Biochemist: The target is a group-specific protein from Bacillaceae: MANLKDKFTVQDTKELNKRLNRIFYDVTHANTRKTVGVTELQLLGVIDHLCRVSGMLCDMVEQQLEGHIETFDPHSYIEKKLRTAENGISNFLKVKKINLD

The starting design is an antibody Fv: VH: EVQLQQSGAELVRPGALVKLSCKASGFNFSTLNIHWVKQRPEQGLELIGWIDIRNGLIIYDPKFQDKASITADTSSNTAYLQLSSLTSEDTAVYYCARERSFSLRYWGQGTTLTVSS VL: DIKMTQSPSSMSASLGESVTITCKASRDASEYISWYQQKPWKSPKTLIYYAEVLRDGVPSRFSGSGSGQDYSLTISSLESDDTATYYCLQSDDDSATFGSGTKLELK

Predicted starting complex, target first:
């Protein structure tokens, strides 16, 4: 039976996290640009929070591959960031008057 | 159990060169990001720089660019900090630490360096 | 480069009180802030990373918060074991910068 260690290495998770952090960096710095429109800021905020969710999941995979979870409550962090992203996309849809069935 | 073991205290003269070591165990050394941190007596923590052992990338804080040299030896699972042209300002405790997710999660015990004339 | 302004530099407080230590970054730190406790003659101990994520084994009376440039560490219901110096650290792919530290003493 396959284990997580059979599908991922610690090195793989570090490379994924590095790519996520680059997206974080670019999105965060775009959010500080004064020329970005309001709805663009809303979507950048959603992307920012999804990157934080993904980063914590990647950190959890890395910790599991090393055999020990040292984070007290990663689920609570992920729930908080994901809820913020969900609220952000909901607000964007309302501003754009987009109705989804 | 201790996972980052640093070399013992050093007493050296001004102008000398010293090489401090940090041996890692209980980790896959080739995947580590090792930071070096300086703390002068009664002072705060200062970053010296770090090495990503996987790809050999080394970053130095500008204040230490001409003072410090960071290396690693994967055959002995040991990272090194070399300090040159020592002065009394280099008297400090030097820590190595393992980074994860942009925090220093595991710390060595520190090495005391004393530079005296 | 990012600068970290940590305050206060020292404080005294009584058992059971709540205290807050702050760090201000010179630019948006994107919640890449971690907090450390250091007792005399000891290595620093990691308390919090990602501004708010507690490390396992750290008492829940420690909490972190903040976003953008403004971050804080709060210690509720102070105990004698909390006497230490506390540091914030901003770290990302390009830089790592410590705050100057806050010495906490209990009365």
């Amino acid at each position: 039976m396959a284990n997580l260690k059979d599908k991922f290495t610690v090195q793989d998770t570090k490379e994924l996290n590095k790519r996520l952090n680059r997206i974080f960096y670019d999105v965060t710095h775009a959010n500080t640009r004064k020329t970005v429109g309001v709805t663009e800021l809303q979507l950048l905020g959603v992307i920012d929070h999804l990157c934080r969710v993904s980063g914590m999941l990647c950190d959890m995979v890395e910790q599991q591959l090393e055999g020990h979870i040292e984070t007290f409550d990663p689920h609570s962090y992920i729930e908080k960031k994901l809820r913020t992203a969900e609220n952000g996309i909901s607000n964007f849809l309302k501003v754009k008057k987009i109705n989804l069935d | 159990e201790v996972q980052l073991q640093q070399s013992g205290a050093e007493l050296v003269r001004p102008g000398a060169l010293v090489k401090l070591s940090c041996k890692a165990s209980g980790f896959n050394f080739s995947t580590l990001n090792i930071h070096w941190v300086k703390q002068r007596p009664e002072q705060g923590l200062e970053l010296i720089g770090w090495i990503d052992i996987r790809n050999g990338l080394i970053i130095y804080d500008p204040k230490f660019q001409d003072k410090a040299s960071i290396t690693a030896d994967t055959s002995s699972n040991t990272a090194y900090l070399q300090l040159s042209s020592l002065t009394s300002e280099d008297t400090a405790v030097y820590y190595c630490a393992r980074e994860r997710s942009f925090s220093l999660r595991y710390w060595g015990q520190g090495t005391t360096l004393t530079v005296s004339s | 480069d990012i600068k970290m302004t940590q305050s206060p530099s020292s404080m005294s407080a009584s058992l059971g009180e709540s205290v807050t230590i702050t760090c201000k970054a010179s630019r948006d730190a994107s919640e890449y802030i971690s907090w450390y406790q250091q007792k005399p003659w000891k290595s620093p101990k990691t308390l919090i990373y990602y501004a708010e994520v507690l490390r396992d084994g750290v008492p829940s009376r420690f909490s972190g918060s903040g976003s953008g440039q403004d971050y804080s560490l709060t210690i509720s219901s102070l105990e004698s074991d909390d006497t230490a110096t506390y540091y914030c650290l901003q770290s990302d792919d390009d830089s790592a910068t410590f705050g100057s530290g806050t010495k906490l003493e209990l009365k």

Where does it sit?

Structural biologist: On a mostly helical surface with basic K14 and K18, aromatic F24 and Y25, acidic D59, E62 and E66, and the H68 to F72 loop. Antibody residues are marked VH or VL and numbered sequentially along each chain; unmarked residues are the target's. Every structure and binding outcome here comes from computation, not experiment.

Biochemist: With that design as the reference, what does VH N55Y + VH F102I + VL S30D do?

Structural biologist: Predicted binding is weaker. VH Y55 gains a hydrogen bond to E15, and VL D30 meets F24 and T28 while keeping the backbone bond to R52. But VH I102 only grazes N21, where the phenylalanine rested. Losing that ring, or placing a charge beside F24, may outweigh the gains.

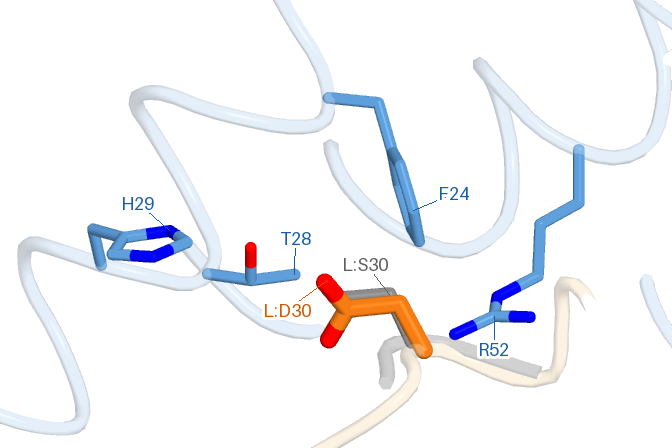
VL S30D near F24, T28, H29 and R52, with the old side chain gray, the new one orange and target residues blue. Each close-up shows one of several predicted models, with close polar atoms joined by dashes; the text goes by what most predictions agree on, which may be fewer bonds.

Biochemist: And VH R98Y + VL R55G?

Structural biologist: The prediction hardly moves, so the reference stays. In CDR-H3, VH Y98 trades salt bridges to E62 and E66 for a hydrogen bond to E66, while VL G55 gives up the bridge to E70. Removing the positive charge near K14 may compensate.

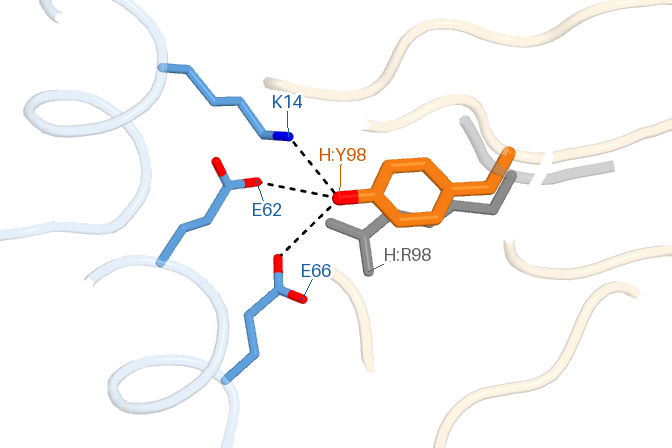
VH R98Y with K14, E62 and E66.

Biochemist: What about VH R100I + VH S101D + VL R27G?

Structural biologist: It scores far below the reference, and its placement is uncertain. VH R100 bridged E62, E66 and E70, and VH S101 hydrogen-bonded to D59; VL R27 had no stable contact. A hydrocarbon and a negative charge plausibly suit this acidic patch poorly.

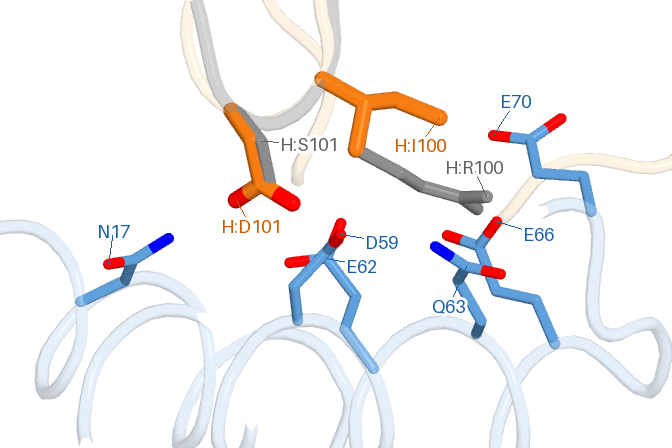
VH R100I + VH S101D laid onto the reference pose, near D59, E62, E66 and E70.

Biochemist: How does VL Y49Q + VL V53Y + VL D56H fare?

Structural biologist: It is computed to be highly unfavorable, with no reliable pose. In the reference, framework residue VL Y49 touches M56 and hydrogen-bonds to D59 and T71, VL V53 nestles against M56 and Y77, and VL D56 pairs backbones with E70. Tyrosine may crowd the valine's space, but the mutations can't be separated.

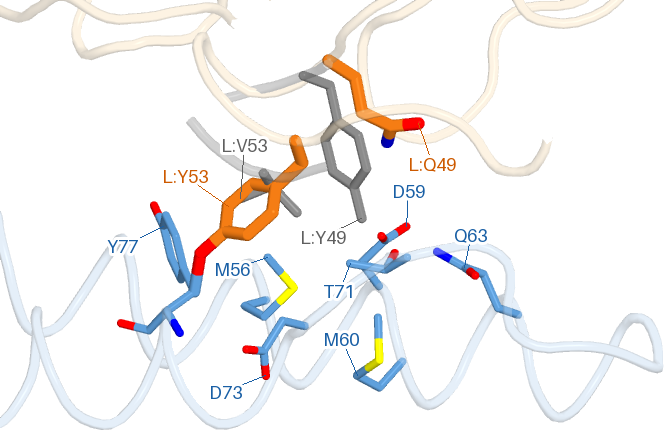
VL Y49Q + VL V53Y around M56, D59, T71 and Y77.

Biochemist: Take VH R100N + VH S101A + VL D94H.

Structural biologist: It scores level with the reference and is set aside. VH N100 hydrogen-bonds to E62 and E66 in place of salt bridges, VH A101 rests against D59, and VL H94 loses a marginal touch on Y25. A neutral hydrogen-bond donor apparently can serve at VH 100.

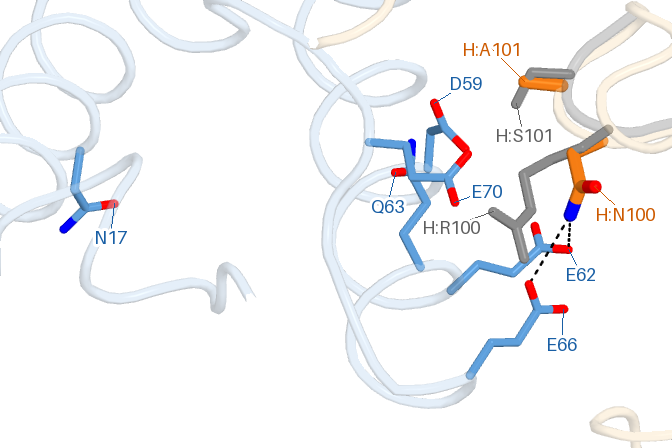
VH R100N + VH S101A facing D59, E62, Q63 and E66.

Biochemist: What follows from VL Y50M + VL D94V?

Structural biologist: The predicted effect is negative. The VL Y50 ring in CDR-L2 lay against M56 and Y77, whereas methionine makes no lasting contact, and VL Y49 leaves M56 too. Since VL D94 hardly engaged the target, the lost aromatic packing is the likelier cause.

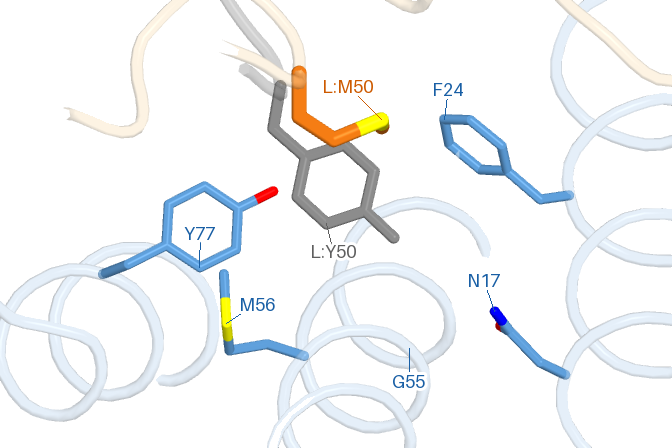
VL Y50M near M56 and Y77.

Biochemist: And VH R100S + VL L54I + VL D56Y?

Structural biologist: This scores below the reference, without a dependable pose. Serine may be too short to reach the glutamates that VH R100 bridged. VL L54 and VL D56 made backbone hydrogen bonds to F72 and E70, which branching or bulk could disturb.

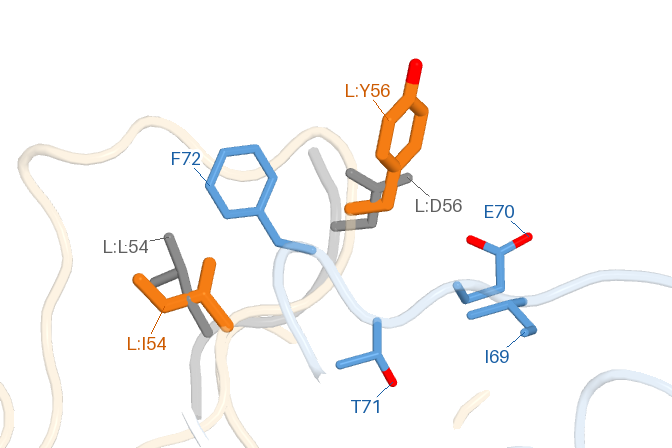
VL D56Y + VL L54I along I69, E70, T71 and F72.

Biochemist: What happens with VL Y49K + VL D93T + VL D94Y?

Structural biologist: Predicted binding is about the same, and the reference holds. VL K49 loses the ring's packing but forms a salt bridge to D59 and keeps a hydrogen bond to T71. That gain may be offset by VH R105 losing D59. Both CDR-L3 positions remain marginal.

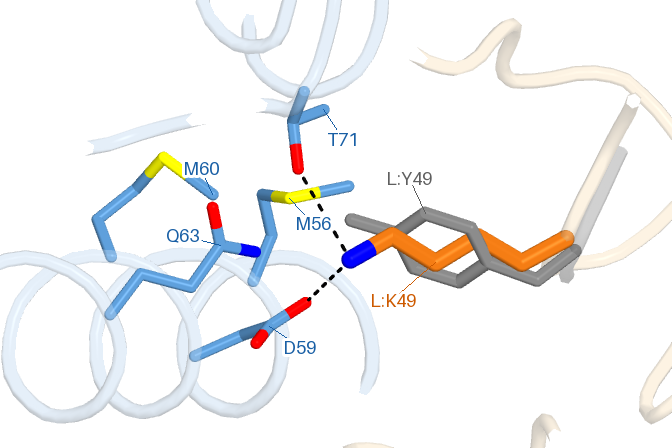
VL Y49K with M56, D59 and T71.

Biochemist: How about VH S101G + VL E52D + VL V53N?

Structural biologist: Predicted binding is much weaker, and no pose is trustworthy. Glycine removes the hydroxyl that met D59. Aspartate may fall short of K80 and K81, which VL E52 bridged, and asparagine puts a polar group where valine met M56 and Y77. Any could contribute.

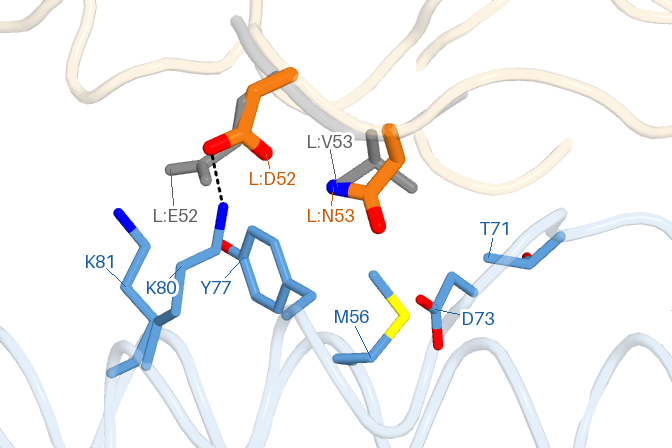
VL E52D + VL V53N near M56, Y77, K80 and K81.

Biochemist: What does the step VH N33E + VH E99I give?

Structural biologist: A neutral predicted effect, so it isn't kept. Neither original residue held a contact. VH E33 in CDR-H1 now forms a salt bridge with K18, while VH I99 stays unengaged. The contacts don't explain why the new bridge brings no gain.

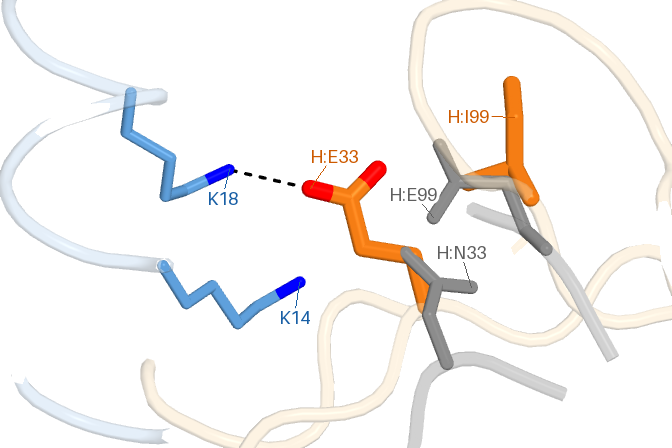
VH N33E + VH E99I with K14 and K18.

Biochemist: And VL S30Y + VL Y32R?

Structural biologist: Predicted binding is stronger, and this becomes the reference. In CDR-L1, VL Y30 exchanges a backbone bond to R52 for packing against F24, Y25 and T28. VL R32 keeps the tyrosine's contacts with N21 and F24, although its charge lies near R52. Covering the aromatic patch may help, but neither mutation is tested alone.

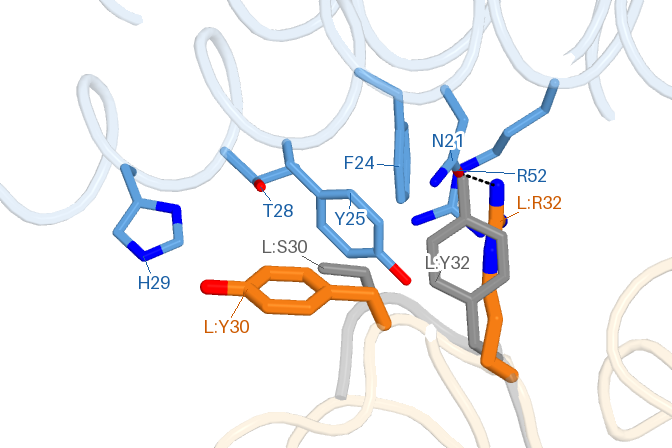
VL S30Y + VL Y32R beside N21, F24, Y25, T28 and R52.

Biochemist: What about VH I53V + VL Y30F + VL D93Y?

Structural biologist: It ties with the new reference, which stays. VL F30 still covers F24 and T28, touching H29 instead of Y25, so the hydroxyl seems dispensable. VL Y93 leans on N21 where aspartate hydrogen-bonded. VH 53 has no stable contact either way.

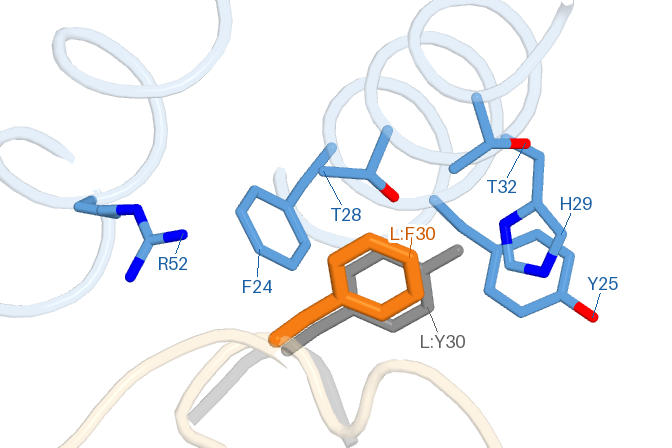
VL Y30F among F24, Y25, T28 and H29.

Biochemist: Then VH N33E + VH R54T + VL D93Y?

Structural biologist: That is computed to be favorable, and all three carry forward. VH R54 touched Q11 but held a positive charge near K18; threonine hydrogen-bonds to K18 and contacts K14. Previously unengaged VH 33 bridges to K14, and VH D52 picks up K18. VL Y93 trades the N21 bond for packing against R22 and Y25. VH N33E and VL D93Y each appeared in neutral steps, so relieving the repulsion may matter, though the gain belongs to the set.

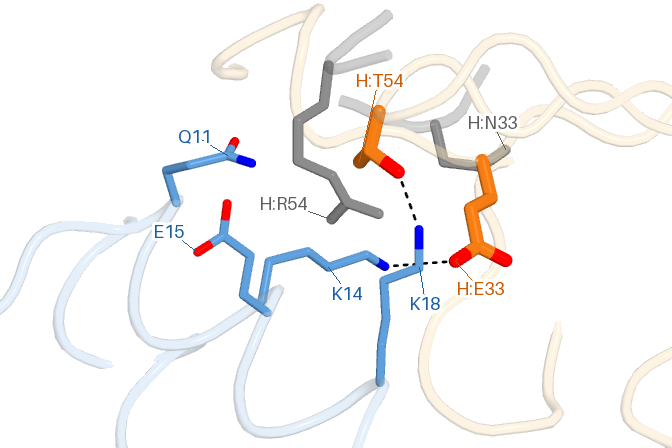
VH R54T + VH N33E with Q11, K14, E15 and K18.

Biochemist: How does VH R100L + VH R105N compare?

Structural biologist: It scores below the reference. Together these CDR-H3 arginines bridged D59, E62, E66 and E70. VH L100 merely touches Q63, and VH N105 has a hydrogen bond to E70. The acidic patch probably loses too many polar partners.

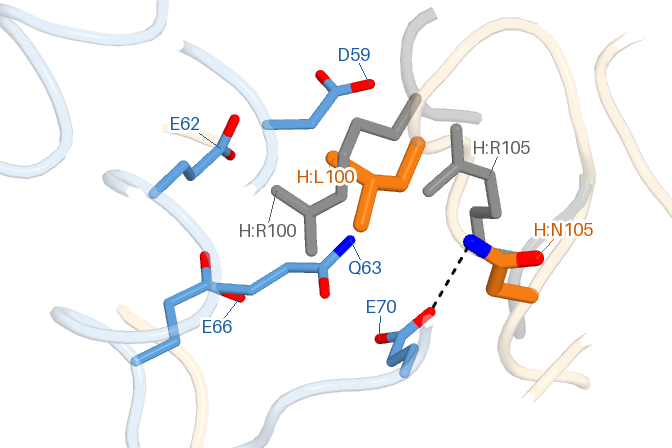
VH R100L + VH R105N facing D59, E62, Q63, E66 and E70.

Biochemist: And VH N55D + VL Y30A + VL D56E?

Structural biologist: The predicted effect is positive, making this the reference. VH D55 in CDR-H2 turns a glancing contact with K18 into a salt bridge. VL A30 still touches T28, but loses T32 and the hydrogen bond to the T28 backbone. VL E56 keeps its backbone bond to E70 while leaving T71 and F72. The bridge is the most plausible benefit, and a ring at VL 30 appears unnecessary here.

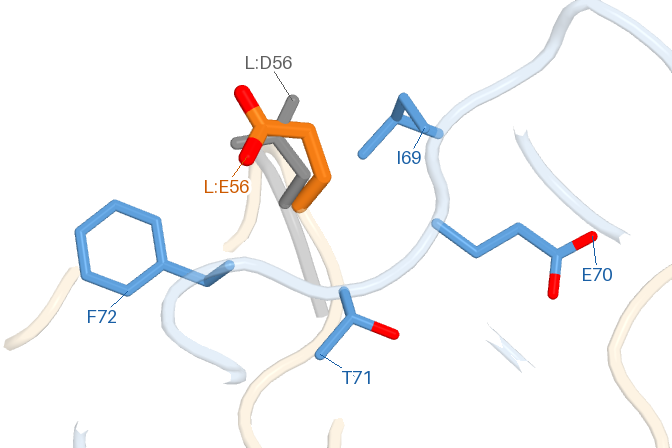
VL D56E beside I69, E70, T71 and F72.

Biochemist: What about VH T54R + VL E56D + VL Y93E?

Structural biologist: Predicted binding is far weaker. VH R54 loses the threonine's contacts with K14 and K18, and the VH E33 and VH D55 salt bridges vanish, consistent with repulsion from the lysines. VL E93 forfeits the tyrosine's packing against N21, R22 and Y25 and its hydrogen bonds to the helix backbone. VL D56 keeps the E70 backbone bond, so it seems the least likely cause.

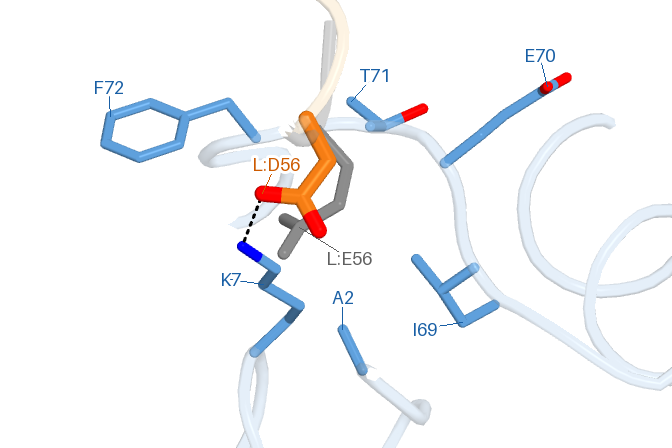
VL E56D next to I69, E70, T71 and F72.

Biochemist: Which design comes out best overall?

Structural biologist: The one carrying VH N33E + VH R54T + VH N55D + VL S30A + VL Y32R + VL D56E + VL D93Y. It scores far above the start, with a confidently predicted interface: VH: EVQLQQSGAELVRPGALVKLSCKASGFNFSTLEIHWVKQRPEQGLELIGWIDITDGLIIYDPKFQDKASITADTSSNTAYLQLSSLTSEDTAVYYCARERSFSLRYWGQGTTLTVSS VL: DIKMTQSPSSMSASLGESVTITCKASRDAAERISWYQQKPWKSPKTLIYYAEVLREGVPSRFSGSGSGQDYSLTISSLESDDTATYYCLQSDYDSATFGSGTKLELK

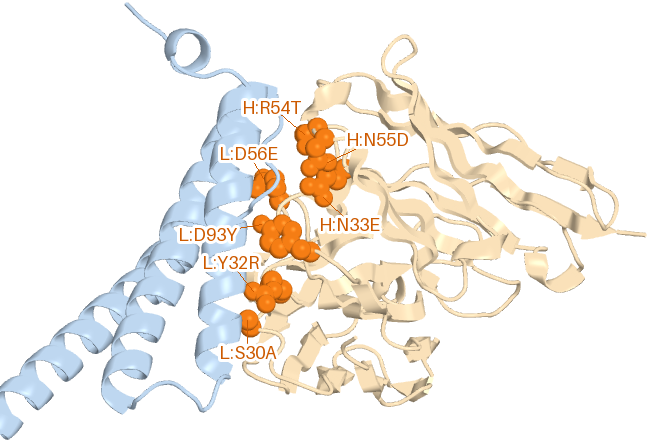
The whole final complex, with the target pale blue, the binder pale orange and side chains that differ from the start as orange spheres.

Biochemist: So what does this target want from a binder?

Structural biologist: The predictions favor matching each patch, though every step combines mutations, so individual roles are inferred. K14 and K18 suit acids at VH 33, 52 and 55, with a small polar residue at VH 54. D59, E62, E66 and E70 suit arginines at VH 100 and 105, although asparagine at VH 100 and tyrosine in place of VH R98 seem tolerated.

On the VL side, the predictions favor tyrosine at 50 and compact valine at 53 against M56 and Y77, glutamate at 52 for K80 and K81, and preserved backbone pairing from 54 and 56 to the loop. The N21 to T28 surface suits VH F102, VL R32 and VL Y93, while VL 30 can be small.

They argue against positive charge at VH 54, hydrophobic or very short residues at VH 100, an acid at VH 101, and giving up the rings at VL 50 and VL 93.